Substitutions in a nanobody modelled against a Natranaeroarchaeum glutaredoxin

The target was a glutaredoxin from Natranaeroarchaeum, a member of a family of small thiol-disulfide redox proteins. Its site comprised the C-terminal helix and tail, a neighbouring strand and loop, and the end of an earlier helix.

Target sequence: MSDPSITVYRLQACPFCERVIRTLDDLDLDYRSRFVEPMHSDRNVVKRVSGKRSVPALVDERTGVTMSESANIVEYLEGMYGGDT

Starting nanobody sequence: QVQLQESGGGLVQAGESLRLSCAASGGTIENYRMGWFRQAPGKEREFVASIRPSGTTFYAMDFVKGRFTISRDNSKNTLYLQMNSLKPEDTAVYYCAARKRRKKYGSNSIEIYWGQGTQVTVSS

A model of the two together, with the target as the first chain:
């Protein structure tokens, strides 16, 4: 067993974060959640990782990609990990 | 194992176009999901576009949509990236990538083959 290569920085009950999580689940990808502080000004870890305090943010260690914005993240996940029927 | 070699990079002025090529050997690109990534100095690698073996395309939405087009020519075993209306912020090393064709989703054991990169520099 190894740690997942994908990490998602997120909040509970965040619709944009839920969109990313749903995509990961639909693609059957392993991932680690890192829950950020509720107060925006306190989100120093995600700021250091992604350059923004906003969530969701994704890190993919397999590709070296770090990105923000749920729509971009969804397109990336489908574009990289989607099926090839 | 498939081997990838990018070409077509260079120095251009803002507003101009370039077409990048990625020639594949040791494998047939029809059997791979192909993609383009880029990395500017001091920044994390960014996804640009990918194309399924079937021809379905995916693009990073916010900054490349409408300006970049991924395509391939199976007869030449070559992947392309047409980049129009180039901006200084598009300056980066562009990498070709391949992931073997799969019927099933999932698996963190996916192997990605990378080219060595081609430099694109856009001056203002």
């Amino acid at each position: 067993m190894s740690d997942p290569s994908i990490t998602v920085y997120r909040l509970q009950a965040c619709p944009f974060c839920e969109r990313v999580i749903r995509t990961l689940d639909d693609l059957d990808l392993d991932y680690r959640s890192r829950f950020v502080e509720p107060m925006h000004s306190d989100r120093n870890v995600v700021k250091r990782v992604s350059g923004k305090r906003s969530v969701p943010a994704l890190v993919d260690e397999r590709t070296g990609v770090t990105m923000s914005e749920s729509a971009n993240i969804v397109e990336y996940l489908e574009g990289m990990y989607g099926g090839d029927t | 194992q498939v081997q990838l070699q990018e070409s077509g990079g260079g120095l251009v002025q803002a507003g101009e176009s370039l077409r990048l090529s990625c020639a594949a050997s040791g494998g047939t690109i029809e059997n791979y999901r192909m993609g383009w990534f880029r990395q500017a100095p001091g920044k994390e690698r960014e996804f640009v576009a990918s194309i399924r073996p079937s021809g379905t395309t995916f693009y990073a939405m916010d900054f490349v949509k409408g300006r970049f087009t991924i395509s391939r020519d199976n007869s030449k075993n070559t992947l392309y990236l047409q980049m129009n209306s180039l901006k200084p912020e598009d300056t980066a090393v562009y990498y070709c990538a391949a992931r073997k064709r799969r019927k099933k989703y999932g698996s963190n054991s996916i192997e990605i083959y990378w080219g060595q990169g081609t430099q694109v520099t856009v001056s203002s």

Residues were numbered sequentially along each chain, not by an antibody scheme. All structures and outcomes described here were model predictions, not experimental results. Each variant was made from, and compared with, the current lead, initially the starting nanobody.

For N108E, predicted affinity was essentially flat. In CDR3, Asn108 had hydrogen-bonded to target Asp30 and, through its backbone, to target Arg62. Glutamate kept no steady contact, suggesting that these bonds contributed little.

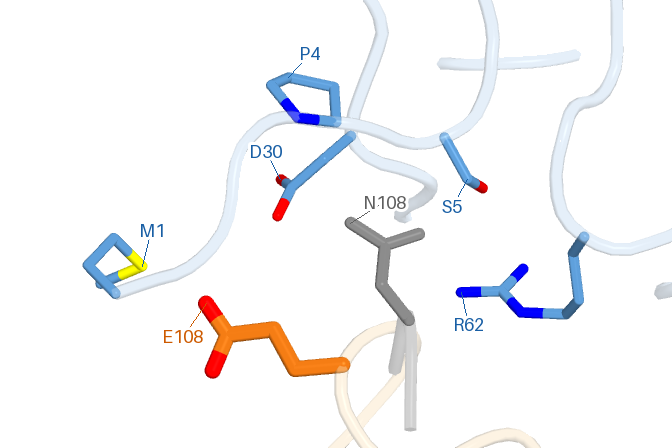
N108E near target Asp30 and Arg62, with the old side chain gray, the new one orange and target residues blue. These views use one predicted model apiece and draw its polar contacts as dashes; the discussion ignores those that don't recur across predictions.

Introduced into CDR2, F58R severely compromised predicted affinity. Phe58 had lain against Glu75, Glu78 and Gly79 of the target helix. Arginine might seem suited to the two glutamates, but the variant could not be placed reliably on the target, perhaps because this surface needed a flat ring more than a complementary charge.

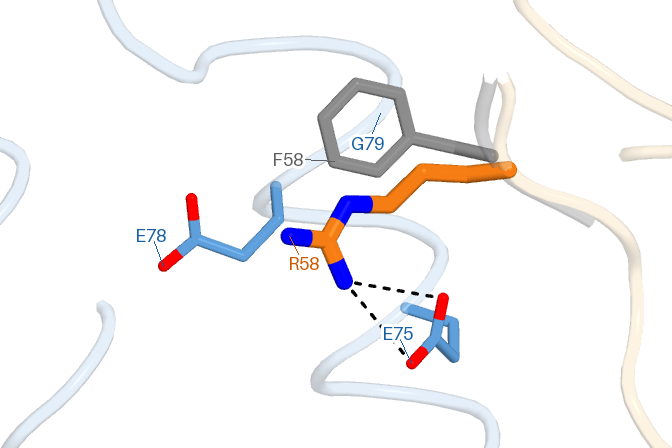
F58R with target Glu75, Glu78 and Gly79.

Expected affinity after I110G was about unchanged. Ile110 in CDR3 had rested against target Arg62 and Tyr81, whereas glycine offered only a backbone hydrogen bond to Arg62. Binder Arg99 picked up packing against Tyr81, which may have compensated.

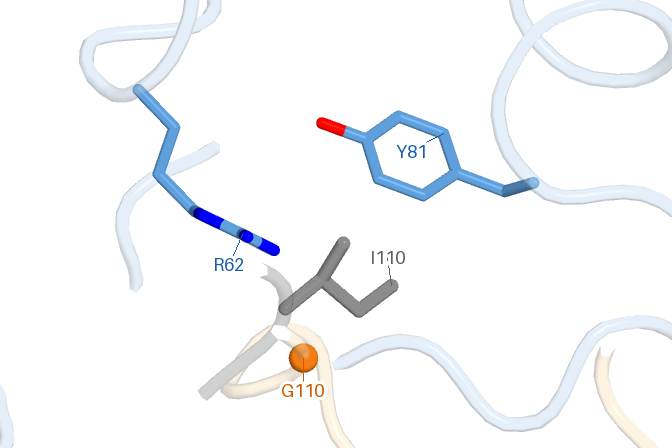
I110G with target Arg62 and Tyr81.

When S107I and I110D were modelled together, the complex was about as stable as before. Ser107 in CDR3 had only grazed the target, and isoleucine found no lasting contact. Asp110, like glycine, bonded to target Arg62 through its backbone, and its charge yielded no salt bridge.

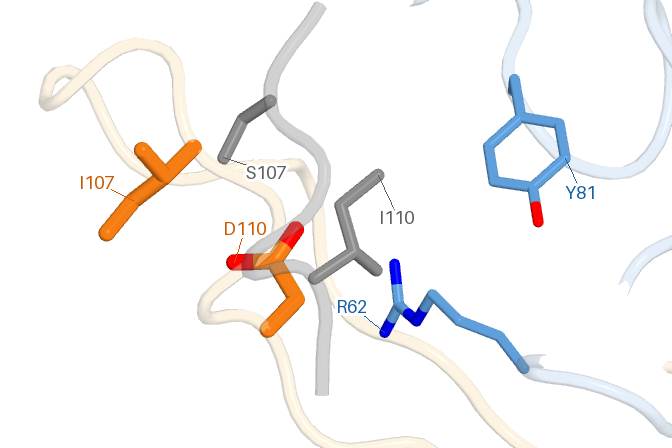
I110D and S107I with target Arg62 and Tyr81.

S50D was predicted to strongly disfavor complex formation. Ser50 in CDR2 had hydrogen-bonded to the backbone of target Gly79, and with aspartate no dependable binding arrangement emerged. Backbone carbonyls at the end of a helix carry partial negative charge, so a carboxylate enclosed beside them was plausibly repelled.

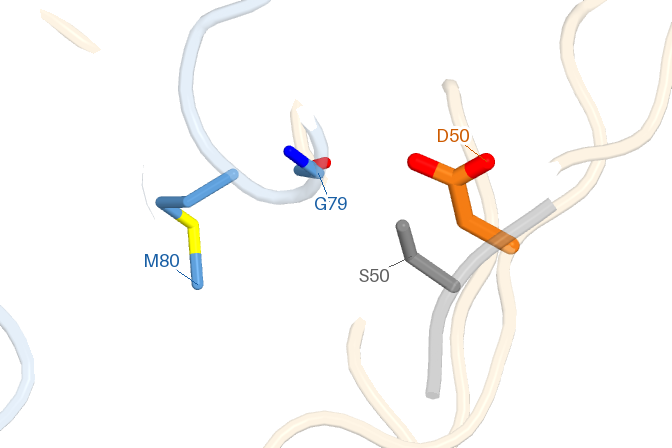
S50D with target Gly79 and Met80.

With I112F, the nanobody was predicted to bind more tightly than the current lead. Ile112 in CDR3 had touched target Arg62 and Met80, and phenylalanine extended this packing to Thr63 and Tyr81. The broader ring probably filled the space between the target's loop and helix more completely. This variant became the current lead.

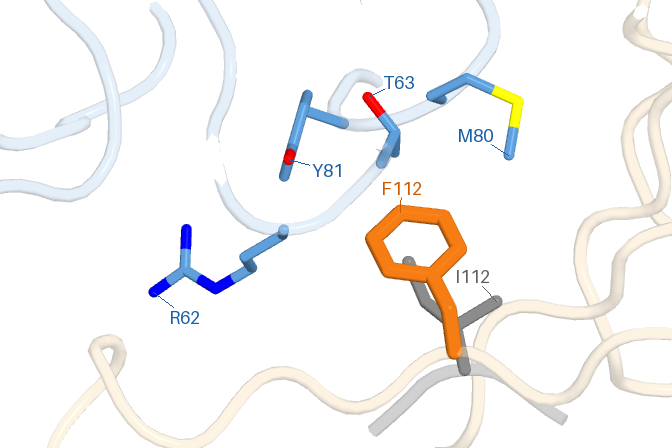
I112F with target Arg62, Thr63, Met80 and Tyr81.

For F112L, predicted affinity went down. Leucine retained only target Thr63 of the ring's partners, and framework residues Phe37 and Phe47 lost their packing against target Thr63 and Met80, respectively. Hydrophobicity alone was apparently insufficient without the ring's size and shape.

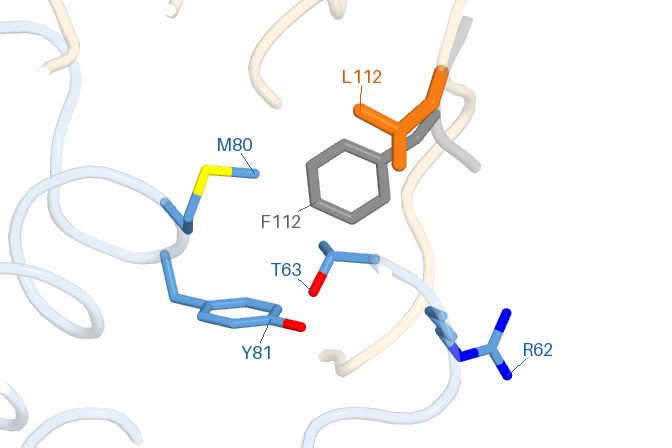
F112L with target Arg62, Thr63, Met80 and Tyr81.

Introduced together, R33N and S54D greatly improved predicted affinity. Arg33 in CDR1 had bonded to the backbone of target Glu78 and Gly82 and formed a salt bridge with Asp84. Asparagine gave up the bridge, bonded to the backbone of Gly79 and Gly82, and stayed against Met80. Binder Ser50 and Arg99 gained packing against target Met80 and Tyr81, respectively, so the shorter side chain may have let the helix end seat more closely. Position 54 in CDR2 made no steady contact before or after, but neither substitution was tested alone, leaving the credit unassigned. Both were carried forward in the current lead.

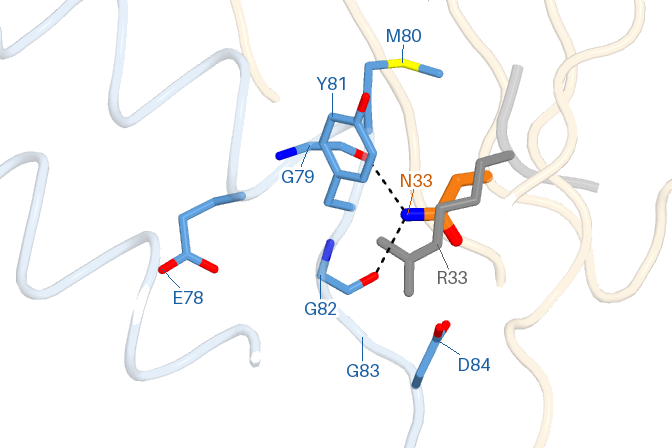
R33N with target residues Glu78 through Asp84.

Expected affinity after F58H and N108S was about the same. Histidine preserved the packing of Phe58 against target Glu75, Glu78 and Gly79, consistent with a preference for a flat ring. Position 108 had no stable contact as either asparagine or serine.

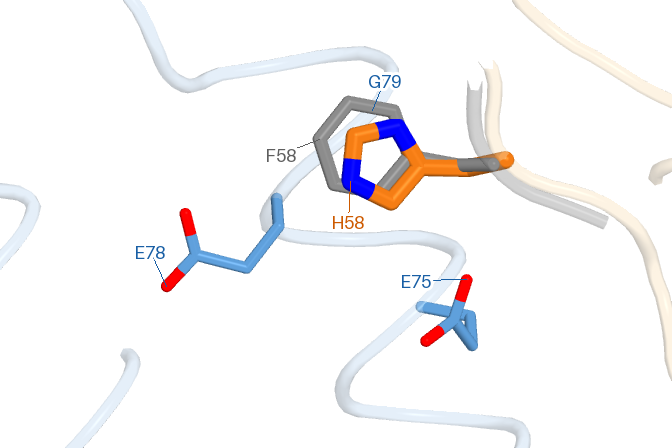
F58H with target Glu75, Glu78 and Gly79.

When N33F and R99N were modelled together, the complex was destabilized. Phe33 lay against target Met80 and Gly82 but could not make the side-chain hydrogen bonds of asparagine. Arg99 in CDR3 had bonded to the backbone of target Met80, Tyr81 and Gly82, packed against Met80 and Tyr81, and formed a salt bridge with Asp84. Asn99 kept only the bond to Met80. Either loss could have been responsible.

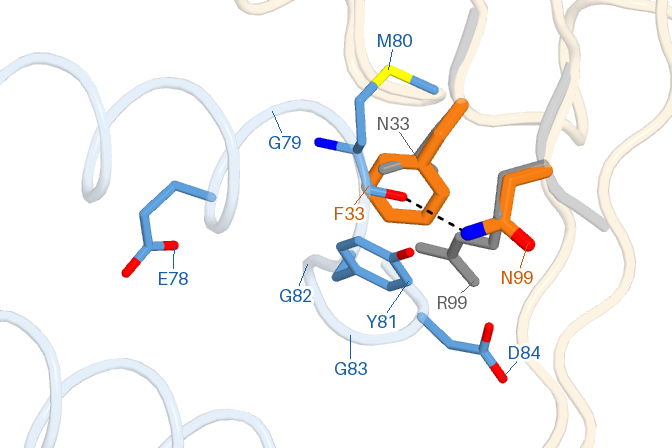
N33F and R99N with target residues Glu78 through Asp84.

R99Y was predicted to disfavor complex formation. Tyrosine still packed against target Met80 and Tyr81 but lost the backbone hydrogen bonds and the Asp84 salt bridge. This single substitution suggested that the guanidinium group, a charged donor able to reach several carbonyls, mattered beyond the packing.

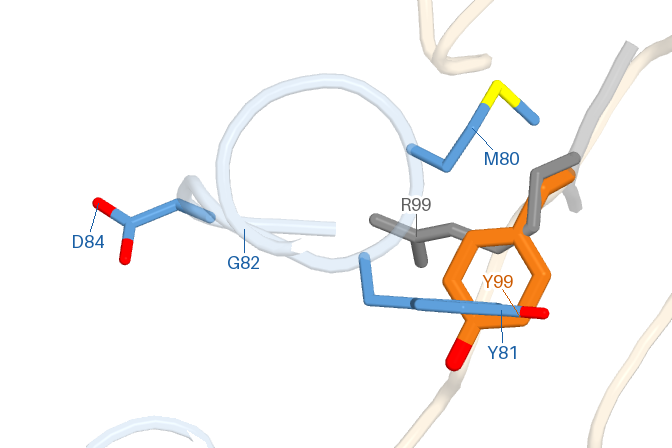
R99Y with target Met80, Tyr81, Gly82 and Asp84.

With R102S, the nanobody was expected to bind about as tightly as the current lead. Arg102 in CDR3 had bonded to the backbone of target Leu27, Asp28 and Tyr81 and formed a salt bridge with Asp84, while serine held no steady contact. The contacts did not explain this tolerance, although exposed polar bonds often gain little over bonds to water.

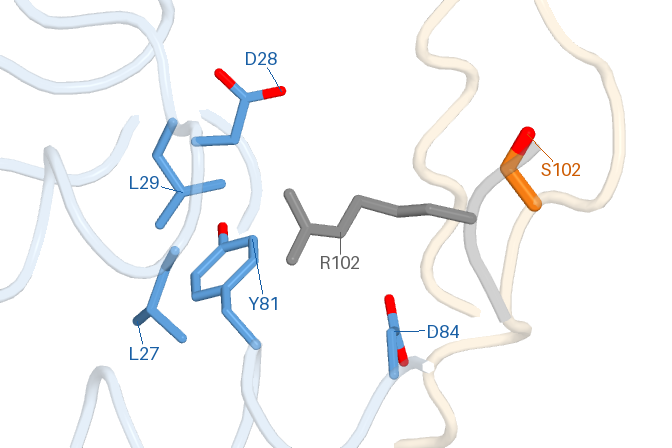
R102S with target Leu27, Asp28, Tyr81 and Asp84.

For F112N, predicted affinity fell sharply. Asparagine only brushed target Arg62 and Thr63 and no longer reached Met80 or Tyr81. As with leucine, binder Phe37 and Phe47 lost packing. The larger penalty plausibly arose because asparagine was both too small and too polar for this patch.

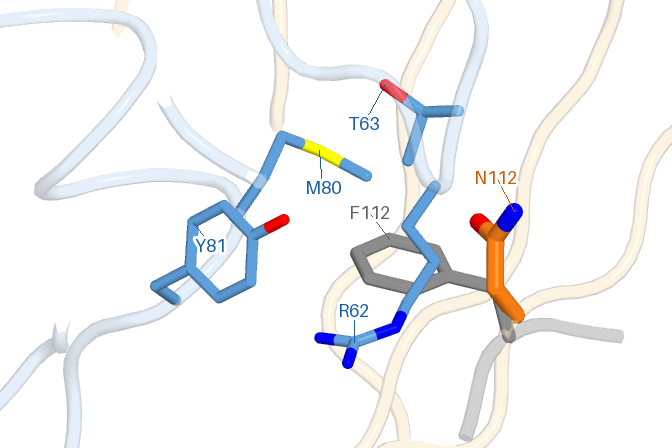
F112N with target Arg62, Thr63, Met80 and Tyr81.

Introduced into the binder, S50W compromised predicted affinity. Ser50 had fitted against target Gly79 and Met80. Tryptophan bonded to the Gly79 backbone and touched Met80, but binder Asn33 lost its contacts with Gly79, Met80 and Gly82, bonding to target Asp84 instead. The bulky ring probably crowded its neighbour off the helix end.

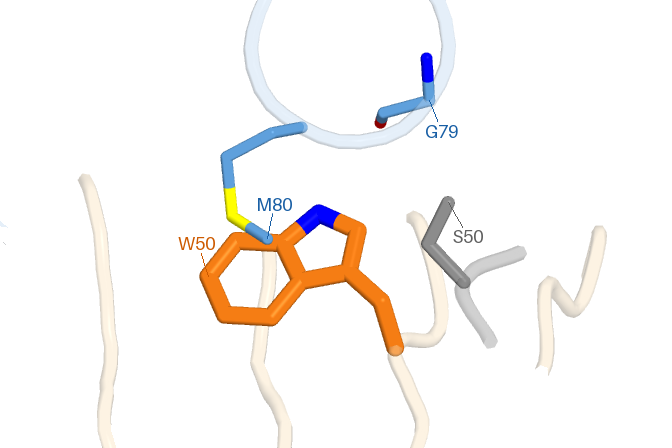
S50W with target Gly79 and Met80.

Expected affinity after I110F was about unchanged. Phenylalanine kept the packing against target Arg62 and Tyr81 and added Leu29. Together with the glycine and aspartate variants, this suggested that side-chain packing at position 110 contributed little.

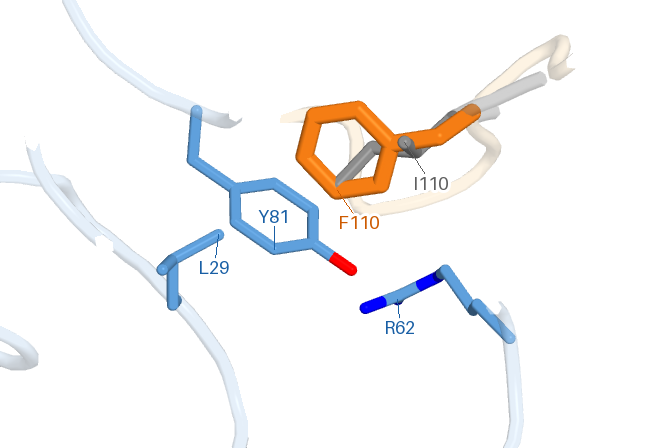
I110F with target Leu29, Arg62 and Tyr81.

When Y105W was modelled, the complex was largely unaffected. Tyr105 in CDR3 had only skimmed target Asp28, while tryptophan rested against Leu27, Asp28 and Thr85. The added contact brought no evident benefit, possibly because it involved the site's rim and the end of the tail.

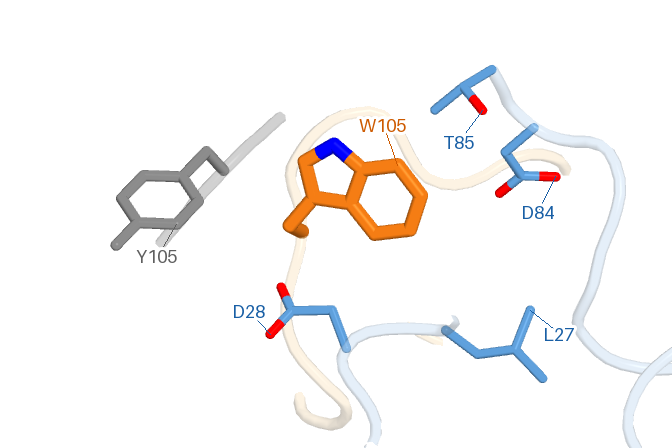
Y105W with target Leu27, Asp28 and Thr85.

R52K and R101S together were predicted to disfavor complex formation. Arg52 in CDR2 had engaged target Glu78 through a salt bridge and a bond to its backbone. Lysine, despite the same charge, lost both and contacted only Gly82 and Gly83. In CDR3, Ser101 replaced packing against target Asp84 with a bond to its backbone, and binder Arg99 lost its Asp84 salt bridge. The lost bridges offered a plausible cause, but the substitutions were not separated.

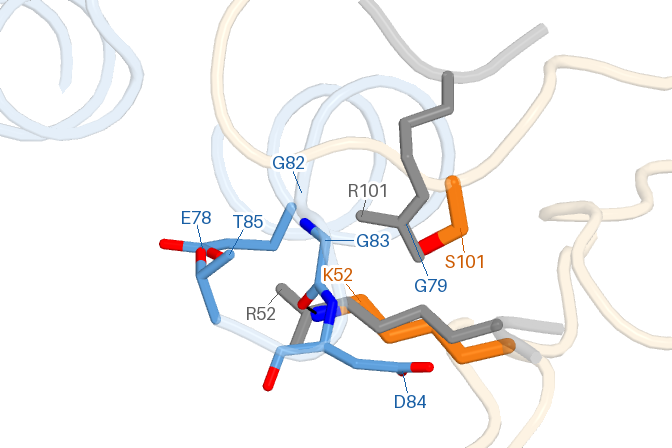
R52K and R101S with target Glu78, Gly82, Gly83 and Asp84.

With R102M and N108R, the nanobody was expected to bind about as tightly as the current lead. Met102 kept only a hydrogen bond from its backbone to target Asp84, and Arg108 gained one to the backbone of target Leu27. As with R102S, the contacts of the Arg102 side chain appeared dispensable.

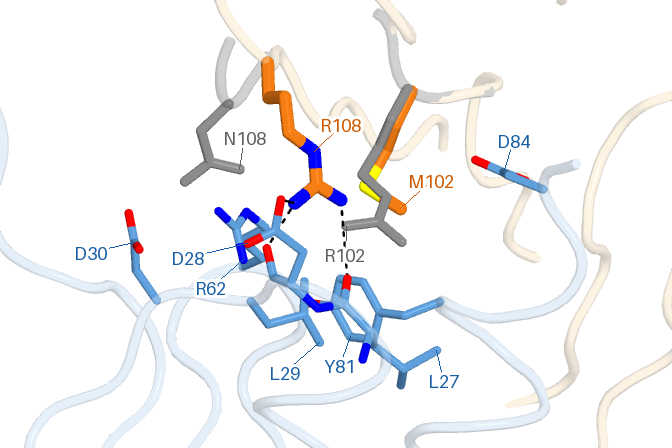
R102M and N108R with target Leu27, Asp28, Tyr81 and Asp84.

For F58L with R99F, predicted affinity dropped steeply. Leu58 touched target Gly79 but neither Glu75 nor Glu78. Phe99 kept only packing against target Met80, without the hydrogen bonds or salt bridge of arginine, and binder Asn33 lost contact with Gly79 and Met80. Both substitutions removed features that earlier variants had implicated, though their shares of the loss were unresolved.

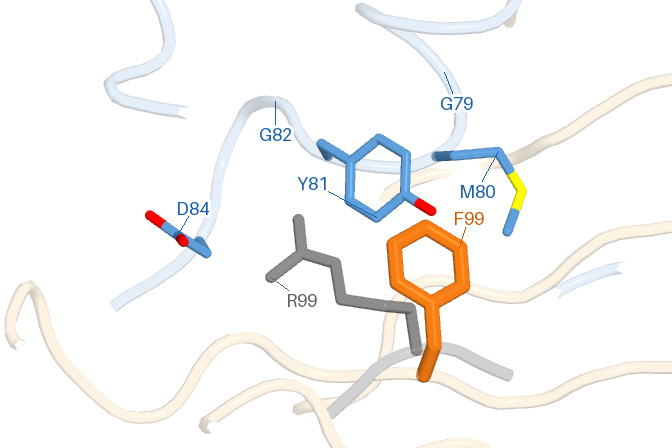
R99F with target Met80, Tyr81, Gly82 and Asp84.

The best design overall carried R33N, S54D and I112F. It was predicted to bind far better than the starting nanobody, and its interface was modelled with confidence.

Final nanobody sequence: QVQLQESGGGLVQAGESLRLSCAASGGTIENYNMGWFRQAPGKEREFVASIRPDGTTFYAMDFVKGRFTISRDNSKNTLYLQMNSLKPEDTAVYYCAARKRRKKYGSNSIEFYWGQGTQVTVSS

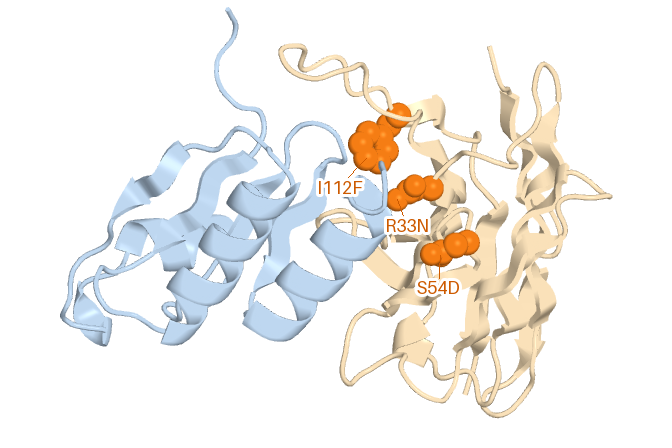
The final complex, with the target pale blue, the binder pale orange and side chains differing from the start shown as orange spheres.

Overall, the predictions favored a binder that enclosed target Met80 and supplied hydrogen-bond donors to the backbone at the helix end. They favored phenylalanine at binder position 112, spanning target Arg62, Thr63, Met80 and Tyr81 beside the framework's Phe37 and Phe47, and arginine at 99, reaching the helix end and Asp84. Position 58 appeared to need a flat ring, phenylalanine or histidine, and position 50 a small, uncharged side chain. Asn33 with Asp54, and Arg52 with Arg101, were favored on evidence from paired substitutions only.

The predictions argued against smaller or polar residues at 112, charge or bulk at 50, arginine at 58, and loss of the guanidinium group at 99. Binder positions 102, 105, 107, 108 and 110 tolerated the substitutions tried, and extra contacts along that rim brought no predicted gain.